The target is a DUF4272 domain-containing protein from Bacteroidota. Its site combines helices and loops, with aromatic side chains set among charged and polar ones, and the binder is a nanobody.

Target sequence: MTEEQKIKVREFNNQIIADKNYRFNSWLPVLEDPNMRSLDEIKGRMSVMNALINISFEAPITFIRKWIEKHDLTSHLSNWENEILLKDNDELSDYEINSLRWYLEGLWALMWATKTVPNLDETEWCGENMATFLPDLEENETNEKISQLKELRTDDEVYNMLDLYYRFHWYCVDERIKGVEAKINEGIVYERRKALEWLINKDSDWDDIEMGT

Starting nanobody: QVQLVESGGGLVQAGGSLRLSCAASGLTGGILAMAWFRRAPGKEREFVAAIIWYLGITYYADSVKGRFTISRDHAKNTVSLQMNSLRPEDTAVYYCAAMMPGNSRSVRAEESYEYWGQGTRVTVSA

Predicted complex (target, then binder):
Amino acid sequence: MTEEQKIKVREFNNQIIADKNYRFNSWLPVLEDPNMRSLDEIKGRMSVMNALINISFEAPITFIRKWIEKHDLTSHLSNWENEILLKDNDELSDYEINSLRWYLEGLWALMWATKTVPNLDETEWCGENMATFLPDLEENETNEKISQLKELRTDDEVYNMLDLYYRFHWYCVDERIKGVEAKINEGIVYERRKALEWLINKDSDWDDIEMGT
Amino acid sequence: QVQLVESGGGLVQAGGSLRLSCAASGLTGGILAMAWFRRAPGKEREFVAAIIWYLGITYYADSVKGRFTISRDHAKNTVSLQMNSLRPEDTAVYYCAAMMPGNSRSVRAEESYEYWGQGTRVTVSA
């Protein structure tokens, strides 16, 4: 993308934010060029995130680890997630459980990117019908629902959405620093932005995503 | 405004079956889990069953496992409790409850649930 194209995206998204009566920072920089991950990498990440979320809802870690191994998904795990899979369920902290439950929102963003769902409305939690698009591990389903996905949004679509969520994130952080709550949930915004940052840069590490504002 | 409305309670003989239903409305913040709790006369309210809304994972109290089945209907925003092989000790007021997203508390704990129905009475006669 040219520098001029990036500035036009920023201007467009700043206007969206203004129209919603959120605050924005006109000094916030433009994003770097997209360097998108492959569809196979995205599908693999979606698959392990879905499996790991089950752990936060008391699924046996041994069962989840075996399911991931059976479907040849171990290469899609982060280092932190590999550490989780070595524990017993009763060894998980509240922080770890909460972190895995928040994966619902990151997974929702990847479902948007694969055209499984049509939008990422920042005012709404992930959709109530989300599970119908995902393997049901309690029913011991295979990974077919994710592995069969064939579509990915364009570089431009992902760039625009990430730029918007970067600016939503700034708004949430600025309100929190000022001791007030933003009109939108910082957790929703953070987790979706993180997934989009990972998606748009194939060299990024899930454990080390730059989340500065 | 959030409303949870239970139905399906009544009088049934031991060994019989009932199906409870709970319709949820006004849940603009979404649902993480829905559950059934019950309160027998003179006792504290106790966990019966729960289902994770997005994932379909189910939980049961030991006393009802194998006899009760919780299920959900996304299109109608309803949760149901099929109660089979009913016993006199299952006599209670049954409450529907909803847990909101962004919560790390146990799905079995009463304090994890923000919204509650008024309850429906189930009486199991000998």

Numbering runs sequentially along each chain and follows no antibody scheme. At the start, the nanobody's CDR2 loop lies against target F57 and the loop around E128, CDR3 meets target E58, N98, R101 and W125, and CDR1 reaches target F57 and W125. All structures and outcomes here come from a predictive model, so real binding may differ.

## Step 1: V107P

What happens when proline replaces valine in CDR3? V107P comes out far ahead in the prediction and enters the working design. The valine has no steady contact, and the proline only grazes target E58 and R101. Elsewhere, however, binder S104 gains packing against target D94 and I97, and binder Y54 against target W125. Proline restricts the backbone, so it may help by holding the loop in a shape that fits.

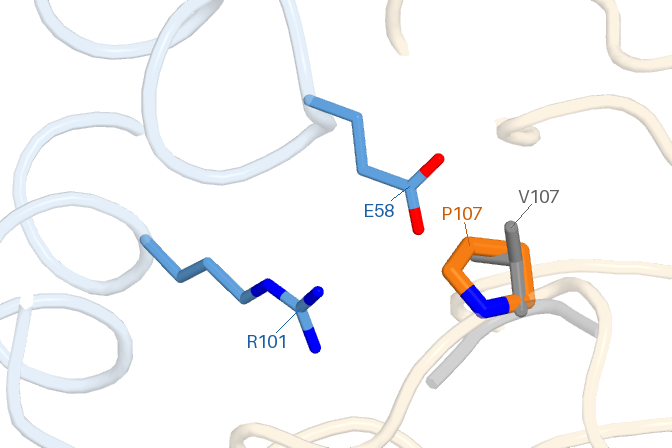
V107P beside target E58 and R101, with the old side chain in gray, the new one in orange and target residues in blue. Each close-up shows one of several predicted models, with close polar atoms joined by dashes; the description keeps to bonds found in a majority of the models.

## Step 2: S104I

How does isoleucine compare with serine at CDR3 position 104? With S104I, computed binding goes down sharply, so serine stays. Serine rests against target D94, I97 and N98, whereas isoleucine loses I97. Binder Y54 also trades target W125 for E128. A branched hydrocarbon probably fits poorly in this largely polar spot.

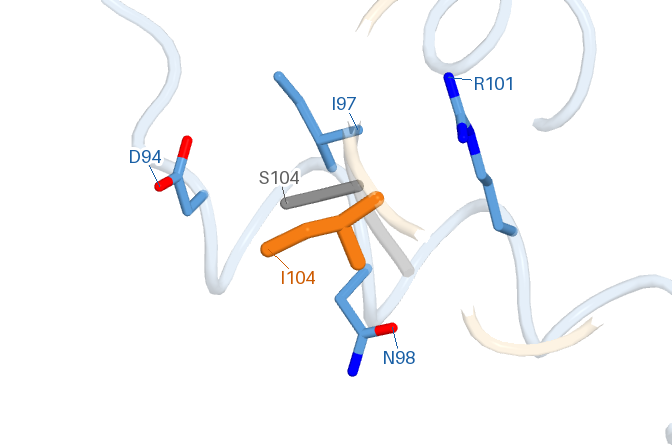
S104I with target D94, I97, N98 and R101.

## Step 3: L55W

What about tryptophan for leucine in CDR2? The predicted effect of L55W is strongly negative, and it is dropped. Leucine lies against the hydrophobic target residues F57 and L104. The variant cannot be placed with confidence, so crowding by the larger ring is only a guess.

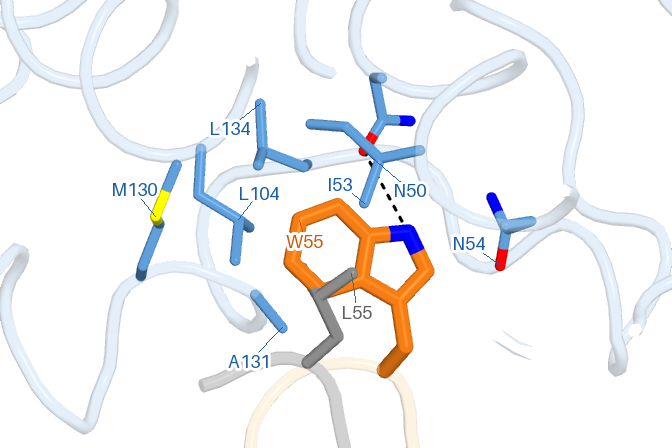
L55W with target N50, I53, N54, L104, M130, A131 and L134.

## Step 4: S104F

How does an aromatic ring fare at binder position 104? S104F falls far behind in the prediction, leaving the working design unchanged. There is no reliable bound arrangement to compare with serine's fit against target D94, I97 and N98. Together with the isoleucine result, this suggests that room here is limited.

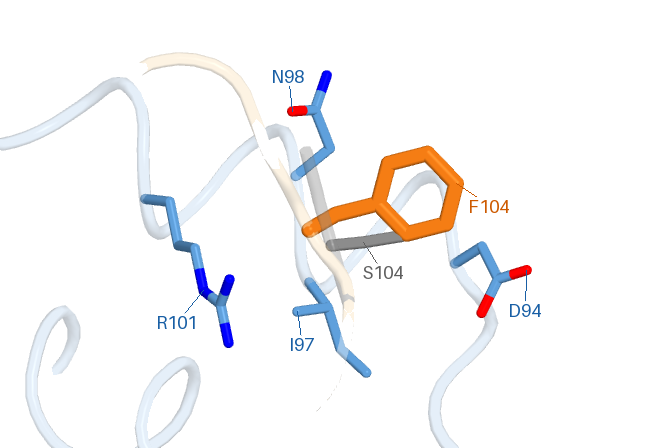
S104F with target D94, I97, N98 and R101.

## Step 5: W53V/R105G

What follows from shrinking side chains in both CDR2 and CDR3? Computed binding goes up with W53V/R105G, and both substitutions are carried forward. Valine touches target E128 as tryptophan did, and glycine keeps the backbone hydrogen bond to target R101, which needs no side chain. Binder Y54 also gains contact with target E128.

Less bulk might let that tyrosine settle, or removing a positive charge near target R101 might ease repulsion. Because the substitutions come together, neither can take the credit.

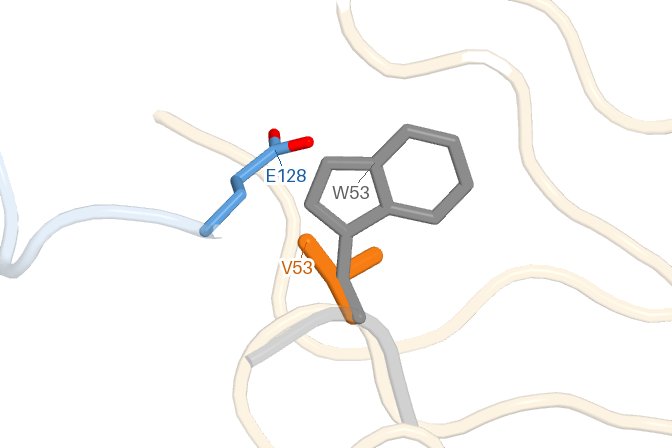
W53V with target E128.

## Step 6: G102I

What if the glycine at CDR3 position 102 becomes isoleucine? G102I comes out behind in the prediction and is not kept. Glycine only brushes target N98 and W102, while isoleucine presses against target R101, W102 and W125. The added contacts do not explain the loss, though a side chain that branches close to the backbone could strain the loop.

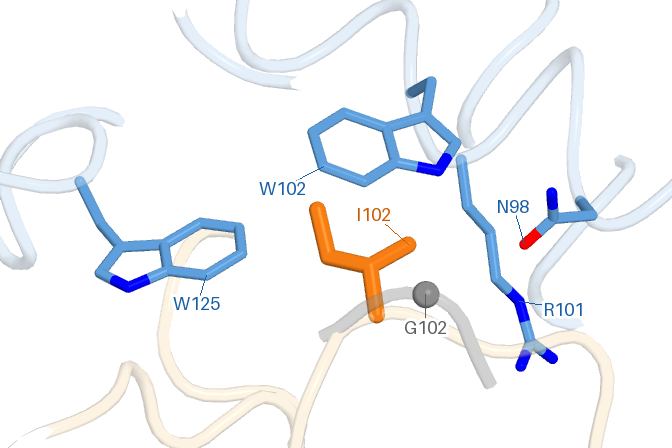
G102I with target N98, R101, W102 and W125.

## Step 7: G30D

How does CDR1 respond to aspartate in place of glycine? G30D has a negative predicted effect, so glycine remains. Either residue makes only glancing contact with target W125, which leaves the result unexplained. Lost backbone freedom or an added negative charge near an acidic site could be responsible.

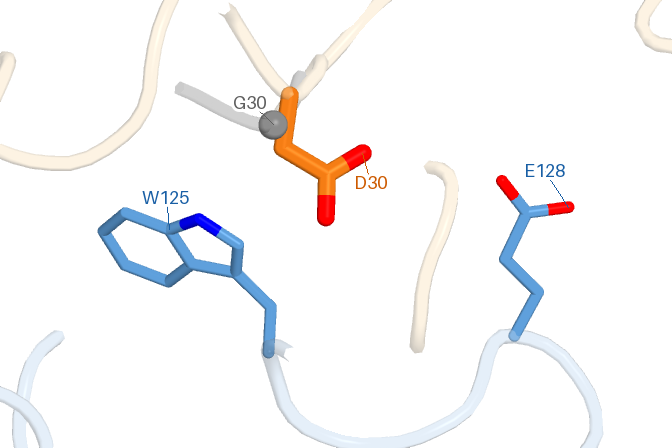
G30D with target W125 and E128.

## Step 8: G102I/S104D

What does isoleucine at binder position 102 do alongside aspartate at 104? For G102I/S104D, computed binding goes down steeply, and the pair is set aside. Isoleucine meets target W102 and W125. Aspartate keeps serine's contact with target N98, but loses the packing against D94 and I97 and puts its negative charge near that of D94. Repulsion plausibly adds to the cost already seen for isoleucine.

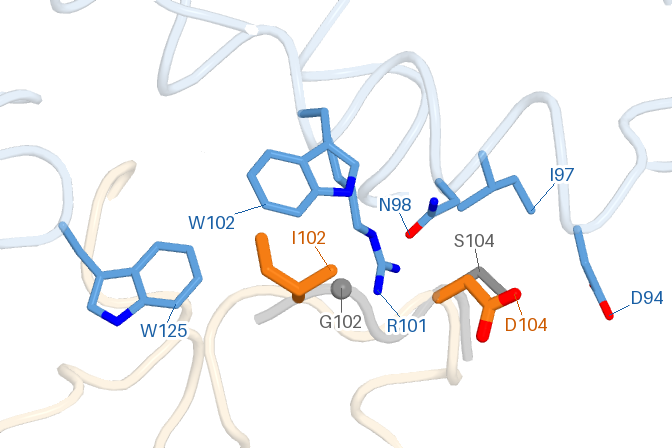
G102I/S104D with target D94, I97, N98, R101, W102 and W125.

## Step 9: S104D

And the aspartate on its own? S104D lands far behind in the prediction, so serine again stays. Of serine's partners, only target N98 remains, and a new backbone hydrogen bond from binder I31 to target E128 does not compensate. This substitution is therefore costly even without the isoleucine, probably because an acid cannot sit where serine does beside target D94.

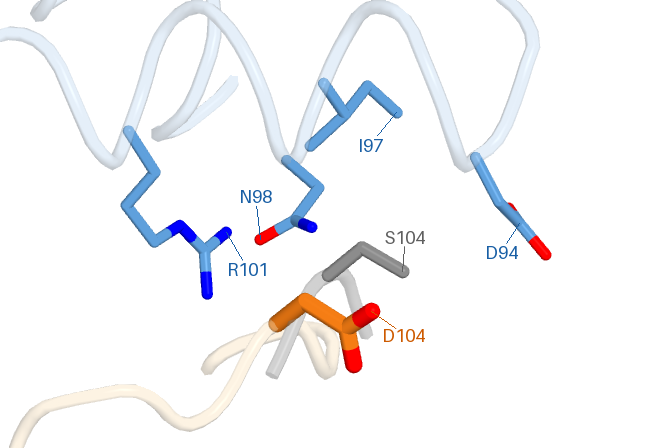
S104D with target D94, I97, N98 and R101.

## Step 10: Y59F/N103T

What comes of conservative substitutions in CDR2 and CDR3 together? Y59F/N103T leaves computed binding about level and is not adopted. Lacking the hydroxyl, phenylalanine loses tyrosine's hydrogen bond to the backbone of target F57, but it packs against F57 as well as E58. Threonine preserves asparagine's backbone hydrogen bond to target R101. The new packing may offset the lost bond, or the two substitutions may cancel.

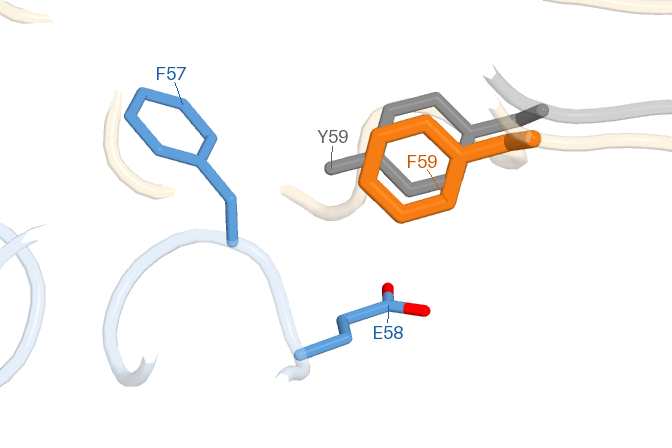
Y59F with target F57 and E58.

## Step 11: G102F

How does phenylalanine do at binder position 102? The predicted effect of G102F is roughly neutral, and the working design keeps glycine. In place of glycine's light touch on target N98 and W102, the ring lies against target R101, W102 and W125. Isoleucine reaches the same residues and fares worse, which suggests that shape matters more here than added contact.

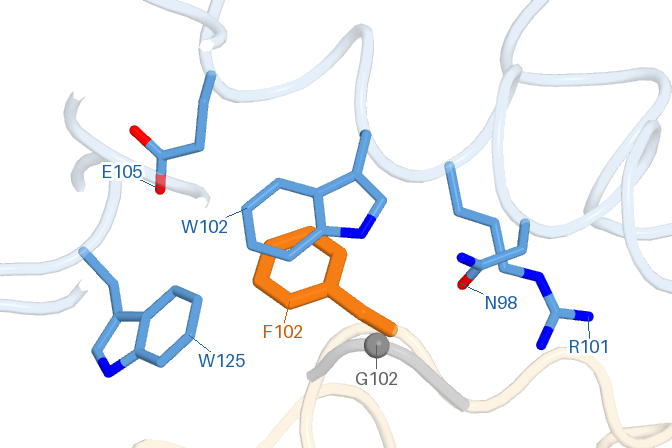
G102F with target N98, R101, W102, E105 and W125.

## Step 12: P101F

What about phenylalanine one position earlier in CDR3, replacing proline? With P101F, computed binding goes up by a large margin, and the substitution joins the working design. Proline packs only against target W125, whereas phenylalanine also reaches target W102 and L104. The tryptophans and leucine offer a hydrophobic surface well suited to an aromatic ring. Covering it apparently outweighs the loss of the backbone hydrogen bond from binder G29 to target W125.

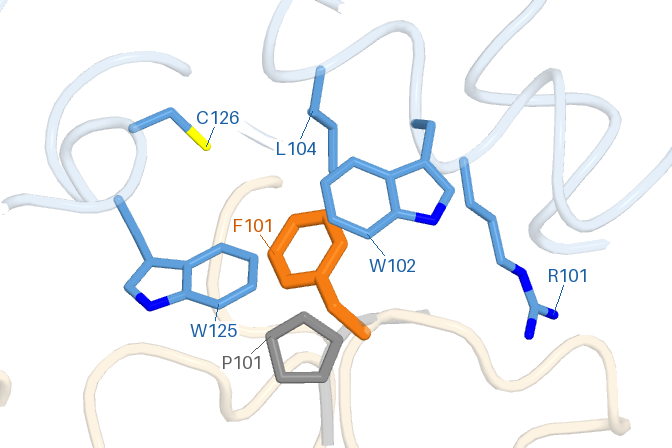
P101F with target R101, W102, L104, W125 and C126.

## Step 13: V53H/Y54W

What happens when neighbouring CDR2 residues become histidine and tryptophan? V53H/Y54W comes out far behind in the prediction and is discarded. Histidine only skims target E128, where valine packs. Tryptophan retains tyrosine's contacts with target C126, G127 and E128 but loses L104 and M130. The larger side chains may sit poorly against this target loop, although their separate effects are unknown.

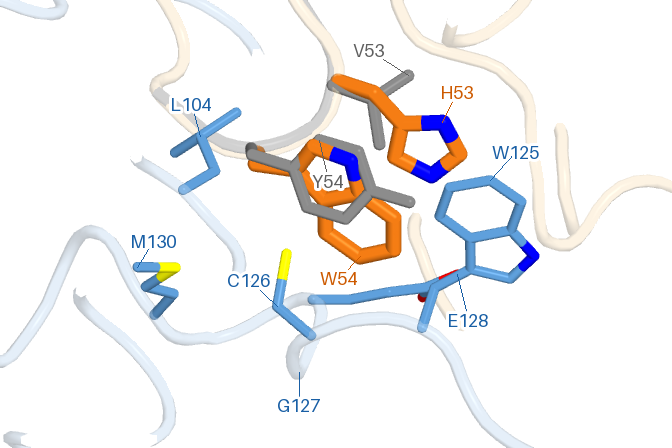
V53H/Y54W with target L104, W125, C126, G127, E128 and M130.

## Step 14: F101T

How does threonine compare with phenylalanine at binder position 101? The predicted effect of F101T is negative, so phenylalanine is retained. Threonine still meets target W125 but gives up W102 and L104, much like the original proline. This supports the idea that the ring helps by spanning the hydrophobic patch.

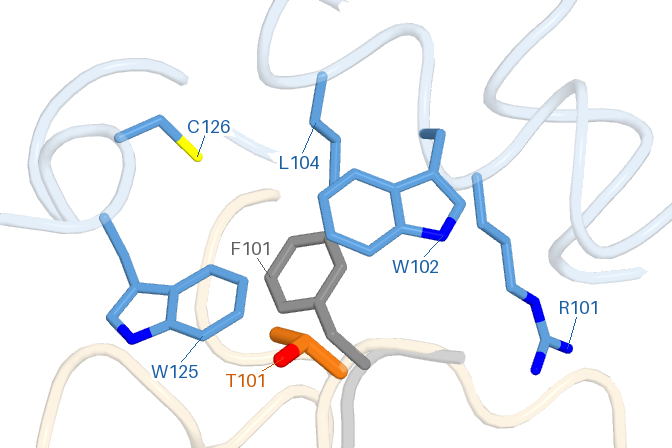
F101T with target R101, W102, L104, W125 and C126.

## Step 15: I52T/Y54A

What if CDR2 takes threonine at position 52 and alanine at 54? I52T/Y54A comes out about even in the prediction, and the working design stands. Threonine contacts target F57 as isoleucine did. Of tyrosine's packing partners, alanine keeps only target L104, but its backbone forms a hydrogen bond with that of target A131.

The surroundings shift too. Binder L32 moves from target F57 to R101, binder L55 leaves F57, and binder H74 stops packing against target E128. Binder R72 and N77 gain hydrogen bonds to E128. These new bonds may balance the lost packing.

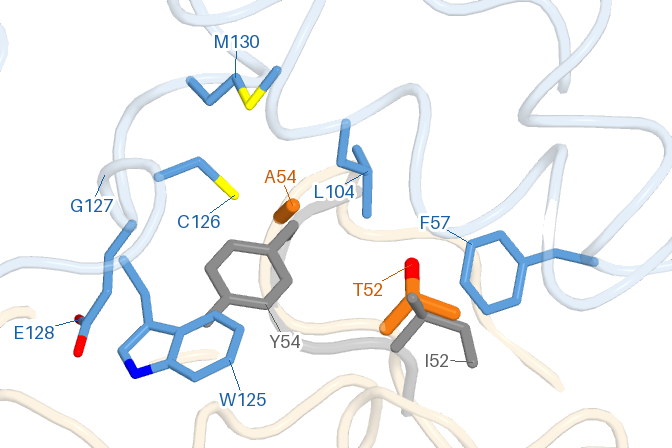
I52T/Y54A with target F57, L104, W125, C126, G127, E128 and M130.

## What the predictions favor

The best design of the series carries W53V/P101F/R105G/V107P. It comes out far ahead of the start in the prediction, with a confidently modelled interface.

Final sequence: QVQLVESGGGLVQAGGSLRLSCAASGLTGGILAMAWFRRAPGKEREFVAAIIVYLGITYYADSVKGRFTISRDHAKNTVSLQMNSLRPEDTAVYYCAAMMFGNSGSPRAEESYEYWGQGTRVTVSA

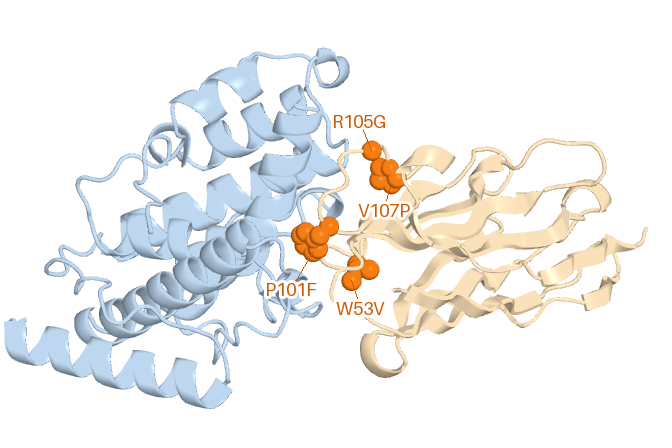
The whole final complex, with the target in pale blue, the binder in pale orange and side chains that differ from the start as orange spheres.

The clearest preferences lie in CDR3. The predictions favor an aromatic ring at binder position 101 to cover target W102, L104 and W125, a small uncharged serine at 104 against target D94, I97 and N98, and proline at 107, probably to shape the loop. Binder positions 103 and 105 hold target R101 through the backbone, and those bonds survive the substitutions tried.

In CDR2, the favored design surrounds target F57 with binder I52, L55, I57 and Y59, helped by L32 from CDR1. Binder V53 and Y54 meet target E128, while framework R72 adds a salt bridge to it and H74 a hydrogen bond. Neither tyrosine appears indispensable, at least within the pairs tested.

The predictions argue against bulk or negative charge at binder position 104, tryptophan at 55, histidine and tryptophan together at 53 and 54, isoleucine at 102 and aspartate at 30. They favor added bulk where position 101 reaches the target's hydrophobic patch, and a small, neutral side chain beside target D94.